# Reshaping a minibinder for nicotinamide-nucleotide amidase

Our target is nicotinamide-nucleotide amidase from Micrococcales: MVDFALDWTVDQCLDALVEAVRSSGCSIATAESLTGGQLAAALSSAAAASDWYKGGIVAYQSDVKHGLLSTPAGPVVTAETASAMAVSVAHLLGARFSLGVTGVGGPDPQDGVSPGTVFVATFEDGKTAEVTRHNFSGQPLEILQQTVCASLRQITRRIKSGDP

We start from this 84-residue minibinder: DEERRLFARALIYADVIVFKIAEYLAKAFGDDNELVKVKIKLEPKEDEDGNKYFVFKAKFEFANGTTVEVEIEITEDDIEEFFQ

Here is the predicted structure of the unmutated complex.
């Protein structure tokens, strides 16, 4: 039985995203929290990013999420928060597509939520947000890296597949 | 550059397939046997006539230790059709 230990690298995820953007002619904005700017850094490093990447918001603390990104009151590691982040950043930055990402990188839990719990939302302007829940394993840095890759893969699929 | 773009397109196609298979298997196995890991590999290949294609391999691991493995050939025509 062959073990396929390989997963997508960040570079492979970026190459795929660039190809999806190239074929669709779209724009992207991001709202991120636990990743602390790493998602924006990855996107801005991609080929021709100045043509399609609008920019991103790092909403690290809950009050920034509530005030700037209009997230629901209460705990912020939720599907509803990720969705609100994606919708808000798309409108604030004028992007056709957006990512909204919230979760727990660790090492400590947050609001009773264990490290590795991450919600990734994609949104296309004029449609509905789609949220995926992840339970990543590993140390905080590994959780953040997995979050960046998963986010890039999800928005790439959204752009290429379309959907309500 | 051309080869890199083809590989990037193949990755998009394979990832869409993986997501669909994962959804199907999750429904088939029900709520009490969650999908816990997916590993993928995409290998470029060439047939006897020199036509390029890819072999997509995926391994799905479930909470009870069950695994499902799939192997699919992805041709340039499959990719072109997906991208229009």
């Amino acid at each position: 039985m062959v073990d396929f230990a390989l997963d997508w690298t960040v570079d492979q995820c970026l190459d795929a995203l660039v190809e999806a953007v190239r074929s669709s002619g779209c724009s992207i904005a991001t709202a991120e929290s636990l990743t602390g700017g790493q998602l924006a850094a990855a996107l801005s490093s991609a080929a021709a990013a100045s043509d399609w990447y609008k920019g991103g918001i790092v909403a690290y603390q809950s009050d920034v999420k509530h005030g700037l990104l209009s997230t629901p009151a209460g705990p912020v590691v939720t599907a509803e928060t990720a969705s609100a982040m994606a919708v808000s950043v798309a409108h604030l930055l004028g992007a056709r597509f957006s990512l909204g990402v919230t979760g727990v990188g660790g090492p400590d839990p947050q609001d009773g939520v264990s490290p590795g719990t991450v919600f990734v939302a994609t949104f296309e302007d004029g449609k509905t947000a789609e949220v995926t829940r992840h339970n990543f394993s590993g140390q905080p840095l590994e959780i953040l890296q997995q979050t960046v890759c998963a986010s890039l893969r999800q928005i790439t699929r959204r752009i290429k597949s379309g959907d309500p | 550059d051309e080869e890199r773009r083809l590989f990037a397109r193949a990755l998009i196609y394979a990832d869409v397939i993986v997501f669909k298979i994962a959804e199907y298997l999750a429904k088939a196995f029900g709520d009490d046997n969650e999908l816990v890991k997916v590993k993928i590999k995409l290998e470029p290949k060439e047939d006897e006539d020199g036509n390029k294609y890819f072999v997509f391999k995926a391994k799905f691991e479930f909470a009870n230790g069950t695994t499902v493995e799939v192997e699919i050939e992805i041709t340039e025509d499959d990719i072109e059709e997906f991208f229009q």

The site combines the target's N-terminal loop, including Phe4 and Trp8, with a helical surface bearing acidic Asp15 and Glu19 and basic Arg153, Arg157 and Lys160. The binder lays its first helix across that surface, while its strands meet the loop and its second helix reaches Lys160. Every structure and outcome here comes from computation, and none from measurement.

## 1. Arg5Asp and Ala58Trp

Our first variant combines Arg5Asp with Ala58Trp and ranks far worse than the start. In the binder's first helix, Arg5 forms a salt bridge with target Glu19, which aspartate would probably repel. Ala58, on the second strand, only grazes target Phe4, and tryptophan may not fit there. The variant cannot be placed reliably, so either mutation could be responsible.

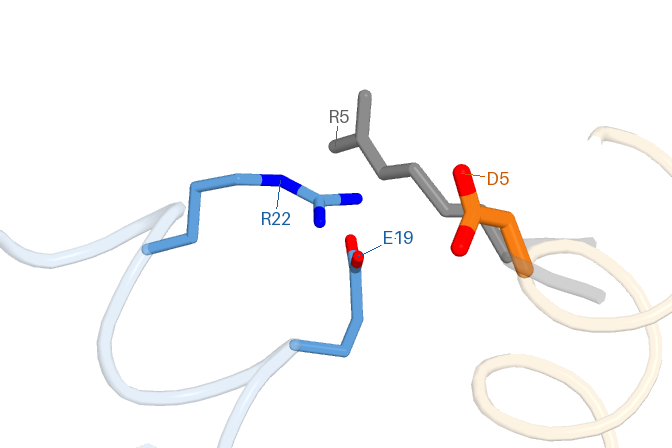
Arg5Asp beside target Glu19 and Arg22, with the old side chain gray, the new one orange and target residues blue. Throughout, dashed lines are the polar contacts of just the one model drawn; the discussion ignores those that don't recur across predictions.

## 2. Ala8Tyr, Asp15Pro and Ile40Val

Together, Ala8Tyr, Asp15Pro and Ile40Val make a much poorer predicted binder. In the starting design, binder Ala8 rests against target Asp15, binder Asp15 pairs with target Arg153 and Arg157, and binder Ile40 touches target Trp8. No dependable complex emerges for the variant. Proline removes a charge and may disrupt the helix, though crowding by tyrosine is also plausible.

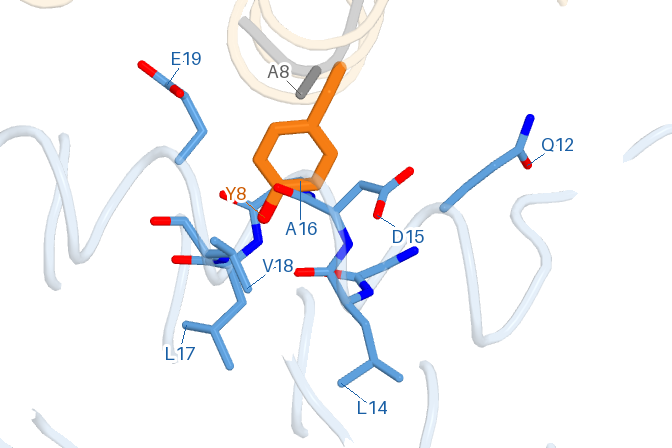
Ala8Tyr overlaid on the earlier pose, near target Gln12, Asp15, Ala16 and Glu19.

## 3. Val18Ile and Ile40Ala

With Val18Ile and Ile40Ala, the variant ranks better and becomes our working design. In the first helix, Val18 has no consistent partner, whereas isoleucine reaches target Phe4 and Leu6. On the first strand, alanine gives up Ile40's packing against target Trp8.

The binder shifts, bringing its Ala14, Phe19 and Leu35 against target Trp8, Phe4 and Val2, respectively. Redistributing hydrophobic bulk may let the target's loop settle more closely, but we cannot divide the credit.

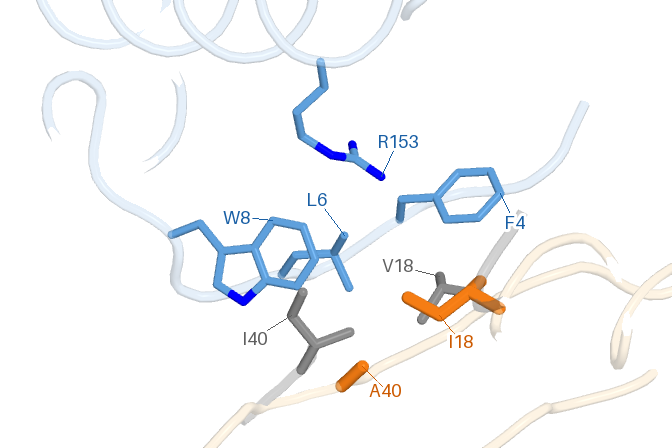
Ile40Ala and Val18Ile with target Phe4, Leu6, Trp8 and Arg153.

## 4. Ile12Ala and Glu73Asp

Next come Ile12Ala and Glu73Asp, which the calculation favors, so both stay. Binder Ile12 presses against target Ala16, Glu19, Ala20, Thr156 and Lys160, while alanine merely brushes Ala16 and Thr156. Binder position 73, on the third strand, has no lasting contact either way. Perhaps a smaller residue seats the first helix more comfortably, although the contacts alone do not explain the gain.

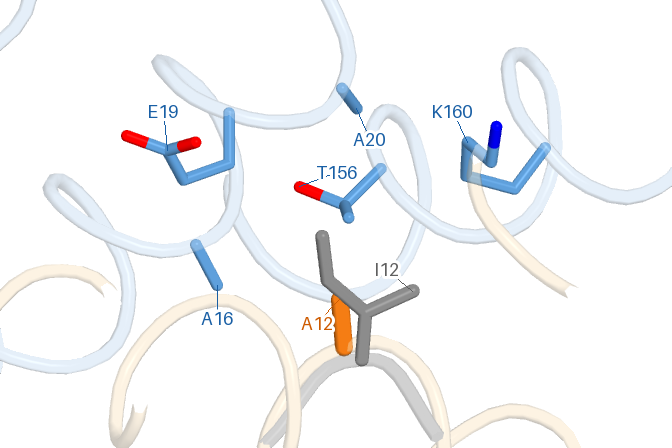
Ile12Ala facing target Ala16, Glu19, Ala20, Thr156 and Lys160.

## 5. Ala8Met, Val16Leu and Glu34Trp

The combination of Ala8Met, Val16Leu and Glu34Trp is strongly disfavored by the calculation. All three enlarge side chains near the target: Ala8 lies against its Asp15, Val16 skims its Arg157 and Ser161, and the loop residue Glu34 just reaches its Met1. Crowding is a reasonable guess, but we have no trustworthy pose to check it against.

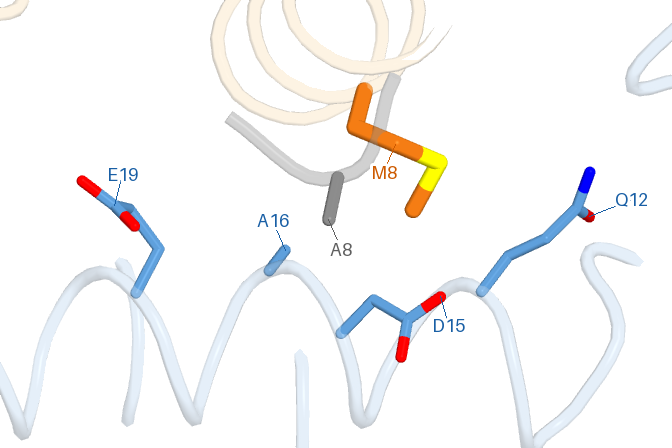
Ala8Met near target Gln12, Asp15, Ala16 and Glu19.

## 6. Arg5Leu and Phe83Met

Pairing Arg5Leu with Phe83Met gives a variant that ranks far worse than the working design. Leucine still touches target Glu19 but cannot form arginine's salt bridge. In the second helix, Met83 keeps phenylalanine's contacts with target Glu19 and Lys160 and adds a backbone hydrogen bond to Lys160. Elsewhere, binder Val36 loses its backbone bond to target Asp3. The missing charge pair is a plausible cause, though it is not isolated.

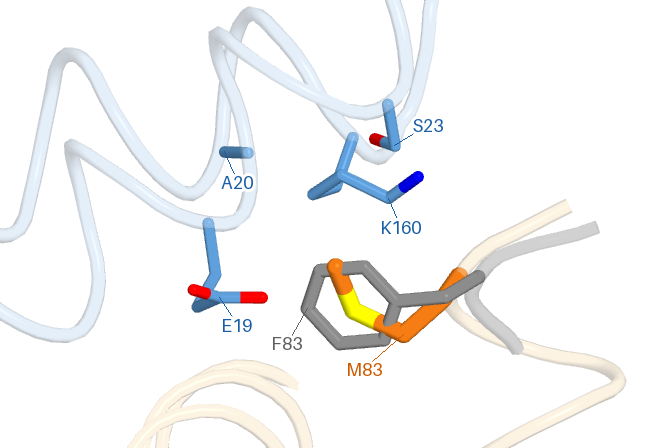
Phe83Met with target Glu19, Ala20, Ser23 and Lys160.

## 7. Arg5Met and Leu11Phe

Arg5Met and Leu11Phe yield a far poorer predicted binder. Methionine likewise keeps contact with target Glu19 without the salt bridge. Further along the helix, Phe11 meets target Trp8 and Gln12, as leucine does. The binder's first strand gains some packing, but its Val36 and Val38 lose their backbone hydrogen bonds to target Asp3. Extra hydrophobic contact apparently fails to replace these polar interactions.

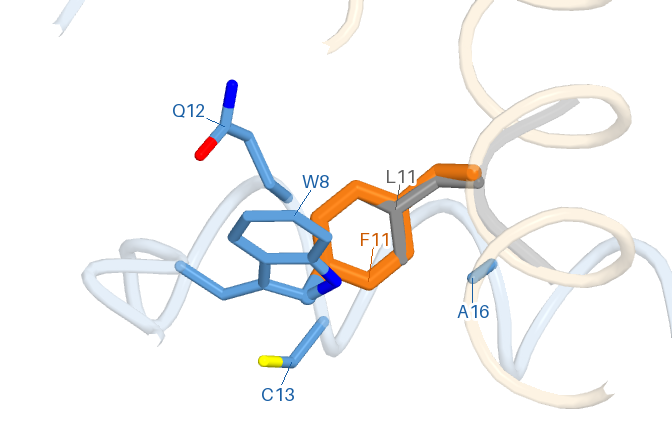
Leu11Phe among target Trp8, Gln12, Cys13 and Ala16.

## 8. Arg9Lys and Phe19His

Now take Arg9Lys and Phe19His: this is a better predicted binder, and our new working design. Both sit in the first helix. Lys9 stays against target Glu19 but lacks Arg9's salt bridge, so that particular bridge seems dispensable. His19 retains phenylalanine's contacts with target Phe4 and Arg157. A polar ring may suit a spot between an aromatic and a charged residue, though either mutation could supply the benefit.

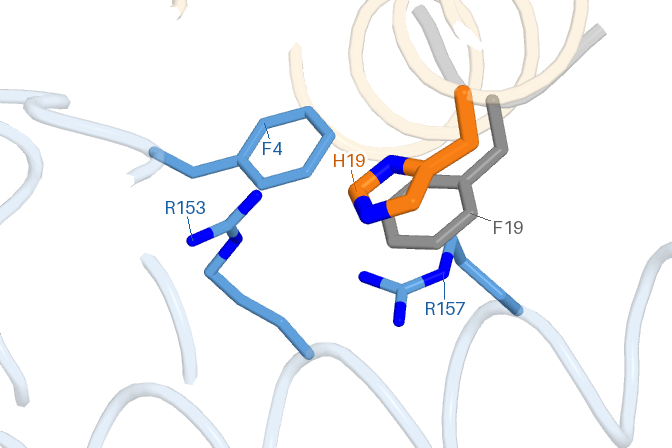
Phe19His beside target Phe4, Arg153 and Arg157.

## 9. Phe54Tyr and Val68Ile

With Phe54Tyr and Val68Ile, the variant ranks about the same, and the working design stays as it is. These conservative mutations lie on the second and third strands, and neither position engages the target consistently before or after.

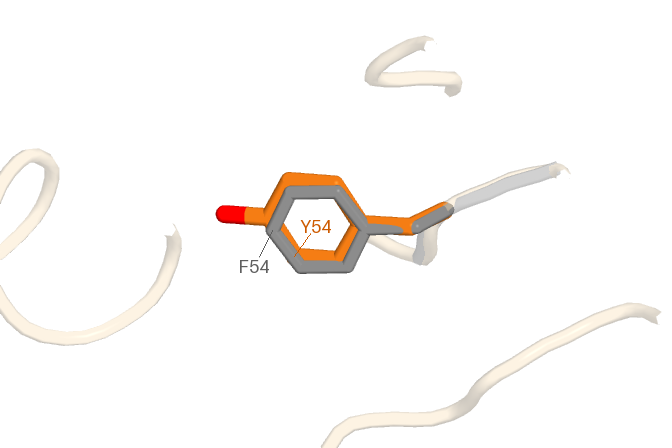
Phe54Tyr, with no target residue near enough to draw.

## 10. Asp15Asn and Phe83His

Asp15Asn together with Phe83His ranks far worse. In the working design, binder Asp15 touches target Trp8 and forms salt bridges with Arg153 and Arg157. Asparagine has a similar shape but no charge to offer them. Histidine, meanwhile, puts a smaller, more polar ring where binder Phe83 meets target Glu19 and Lys160. Both losses could matter, and the variant's placement is too uncertain to tell us more.

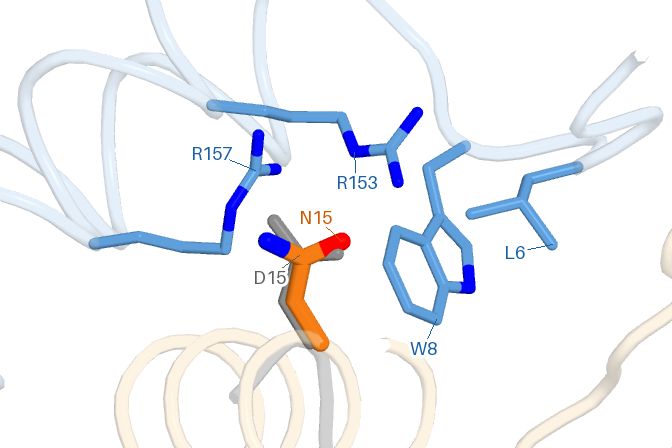
Asp15Asn overlaid on the earlier pose, with target Leu6, Trp8, Arg153 and Arg157.

## 11. Ile21Leu, Ala58Met and Val68Ile

The trio of Ile21Leu, Ala58Met and Val68Ile is favored by the calculation, and we carry all three forward. They sit in the first helix, second strand and third strand, with no stable target contact before or after.

Yet the interface changes. Binder His19 gains a hydrogen bond to target Arg157, binder Phe56 meets target Trp8, and binder Ile18 trades target Phe4 for Leu6. Repacking within the binder may be adjusting the surface it presents.

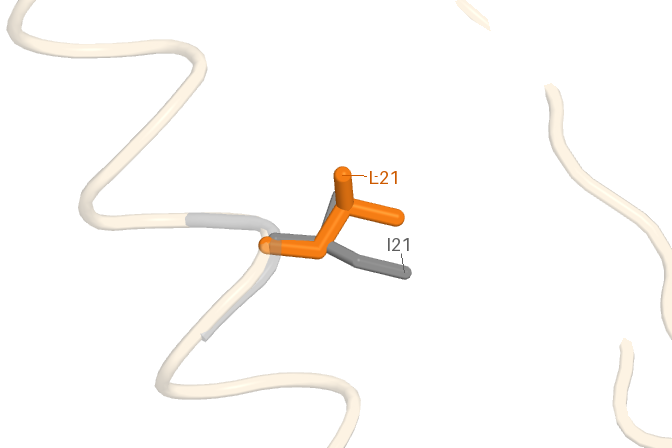
Ile21Leu, with no target residue close enough to show.

## 12. Leu42Lys and Phe56Met

Introducing Leu42Lys and Phe56Met produces a much poorer predicted binder. Both strand residues border target Trp8, Leu42 lightly and Phe56 more firmly, and neither replacement holds that contact. Binder His19 also loses its hydrogen bond to target Arg157. Adding a charge and removing a ring probably disturbs the tryptophan's hydrophobic surroundings.

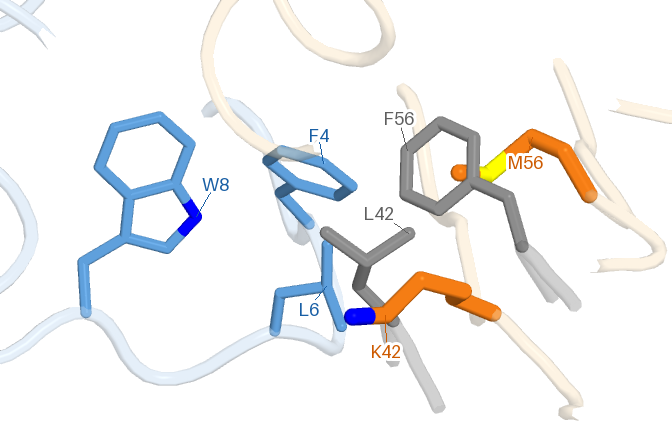
Phe56Met and Leu42Lys near target Phe4, Leu6 and Trp8.

## 13. Arg5Leu and Phe82Tyr

Here Arg5Leu comes with Phe82Tyr, and the calculation strongly disfavors the pair. Leucine loses the salt bridge to target Glu19 and the contact with Arg22. Any relief from separating two positive arginines seems insufficient. In the second helix, Tyr82 still lies against target Lys160 but lacks Phe82's backbone hydrogen bond, giving us a second suspect.

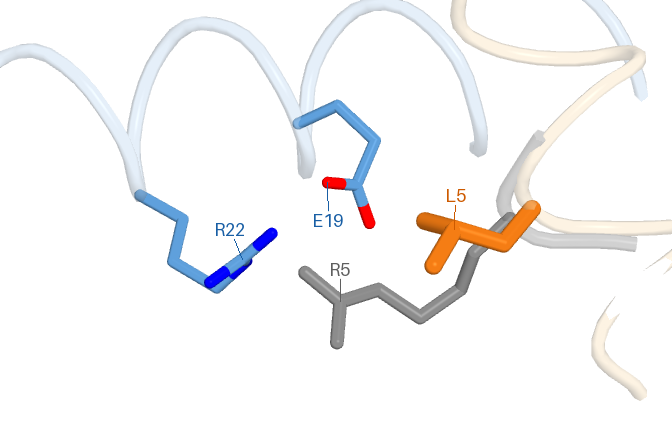
Arg5Leu beside target Glu19 and Arg22.

## 14. Arg5Gln, Lys9Arg and Phe83Ala

A variant carrying Arg5Gln, Lys9Arg and Phe83Ala ranks far worse. Gln5 scarcely reaches target Glu19 and Arg22. Ala83 gives up the ring's packing on target Glu19 and Ser23 and only grazes Lys160. Binder Arg9 restores its own salt bridge to Glu19, but apparently cannot make up for those losses.

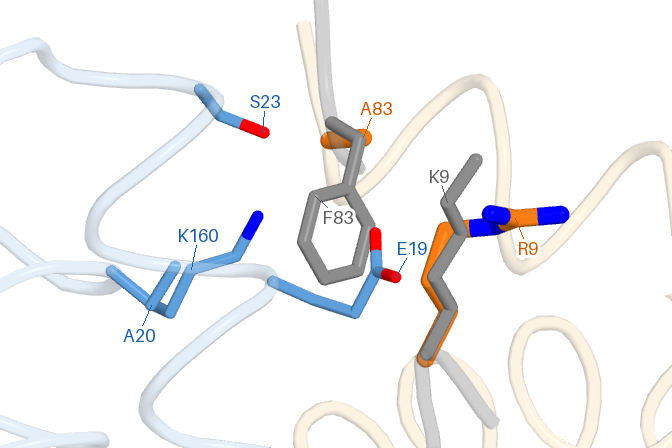
Phe83Ala and Lys9Arg with target Glu19, Ala20, Ser23 and Lys160.

## 15. Arg5Met and Phe7His

With Arg5Met and Phe7His, the design is predicted to bind much worse. Met5 touches target Asp15 and Glu19 but forms no salt bridge, and nearby His7 retains little of phenylalanine's contact with target Gln12. Binder Val36 also loses its backbone bond to target Asp3. Every Arg5 replacement fares badly, suggesting that its charge matters, although each comes with other mutations.

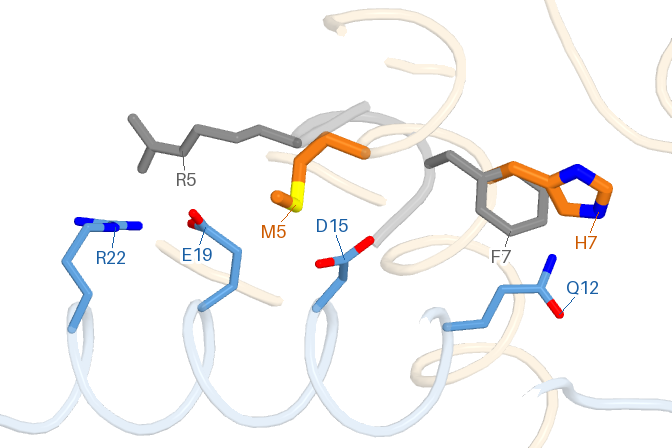
Arg5Met and Phe7His facing target Gln12, Asp15, Glu19 and Arg22.

## What this target wants

The best design is variant 11, which ranks far better than the start and has a confidently predicted interface. It carries Arg9Lys, Ile12Ala, Val18Ile, Phe19His, Ile21Leu, Ile40Ala, Ala58Met, Val68Ile and Glu73Asp.

Here is its sequence: DEERRLFAKALAYADVIIHKLAEYLAKAFGDDNELVKVKAKLEPKEDEDGNKYFVFKMKFEFANGTTIEVEIDITEDDIEEFFQ

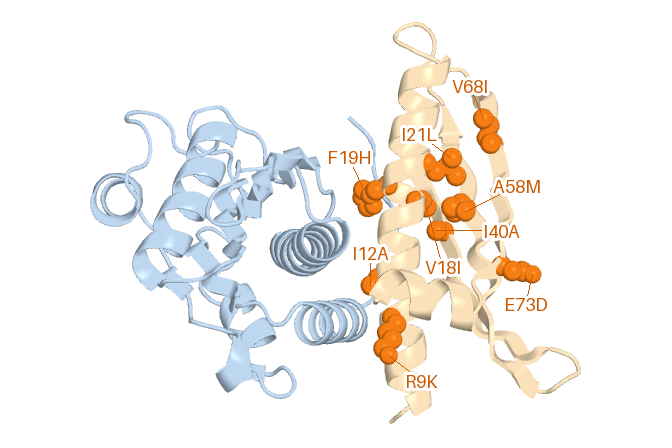
The final complex, with the target pale blue, the binder pale orange and side chains that differ from the start as orange spheres.

The predictions favor a first helix with complementary charges: binder Arg4 opposite target Asp15, binder Arg5 opposite Glu19, and binder Asp15 beside Arg153 and Arg157. They also favor small residues at binder positions 8, 12 and 40, and a polar ring at 19 between target Phe4 and Arg157.

Along the target's loop, the favored design surrounds Leu6 and Trp8 with its hydrophobic Leu11, Ile18 and Phe56, while its Val36 and Val38 pair backbone to backbone with target Asp3. Its Phe82 and Phe83 supply nonpolar rings against target Lys160.

Because the mutations come in groups, these individual preferences remain inferences. The calculation disfavors variants that remove the charge at binder position 5 or 15, enlarge position 8, put proline in the first helix, or strip away the packing around target Trp8 and Lys160.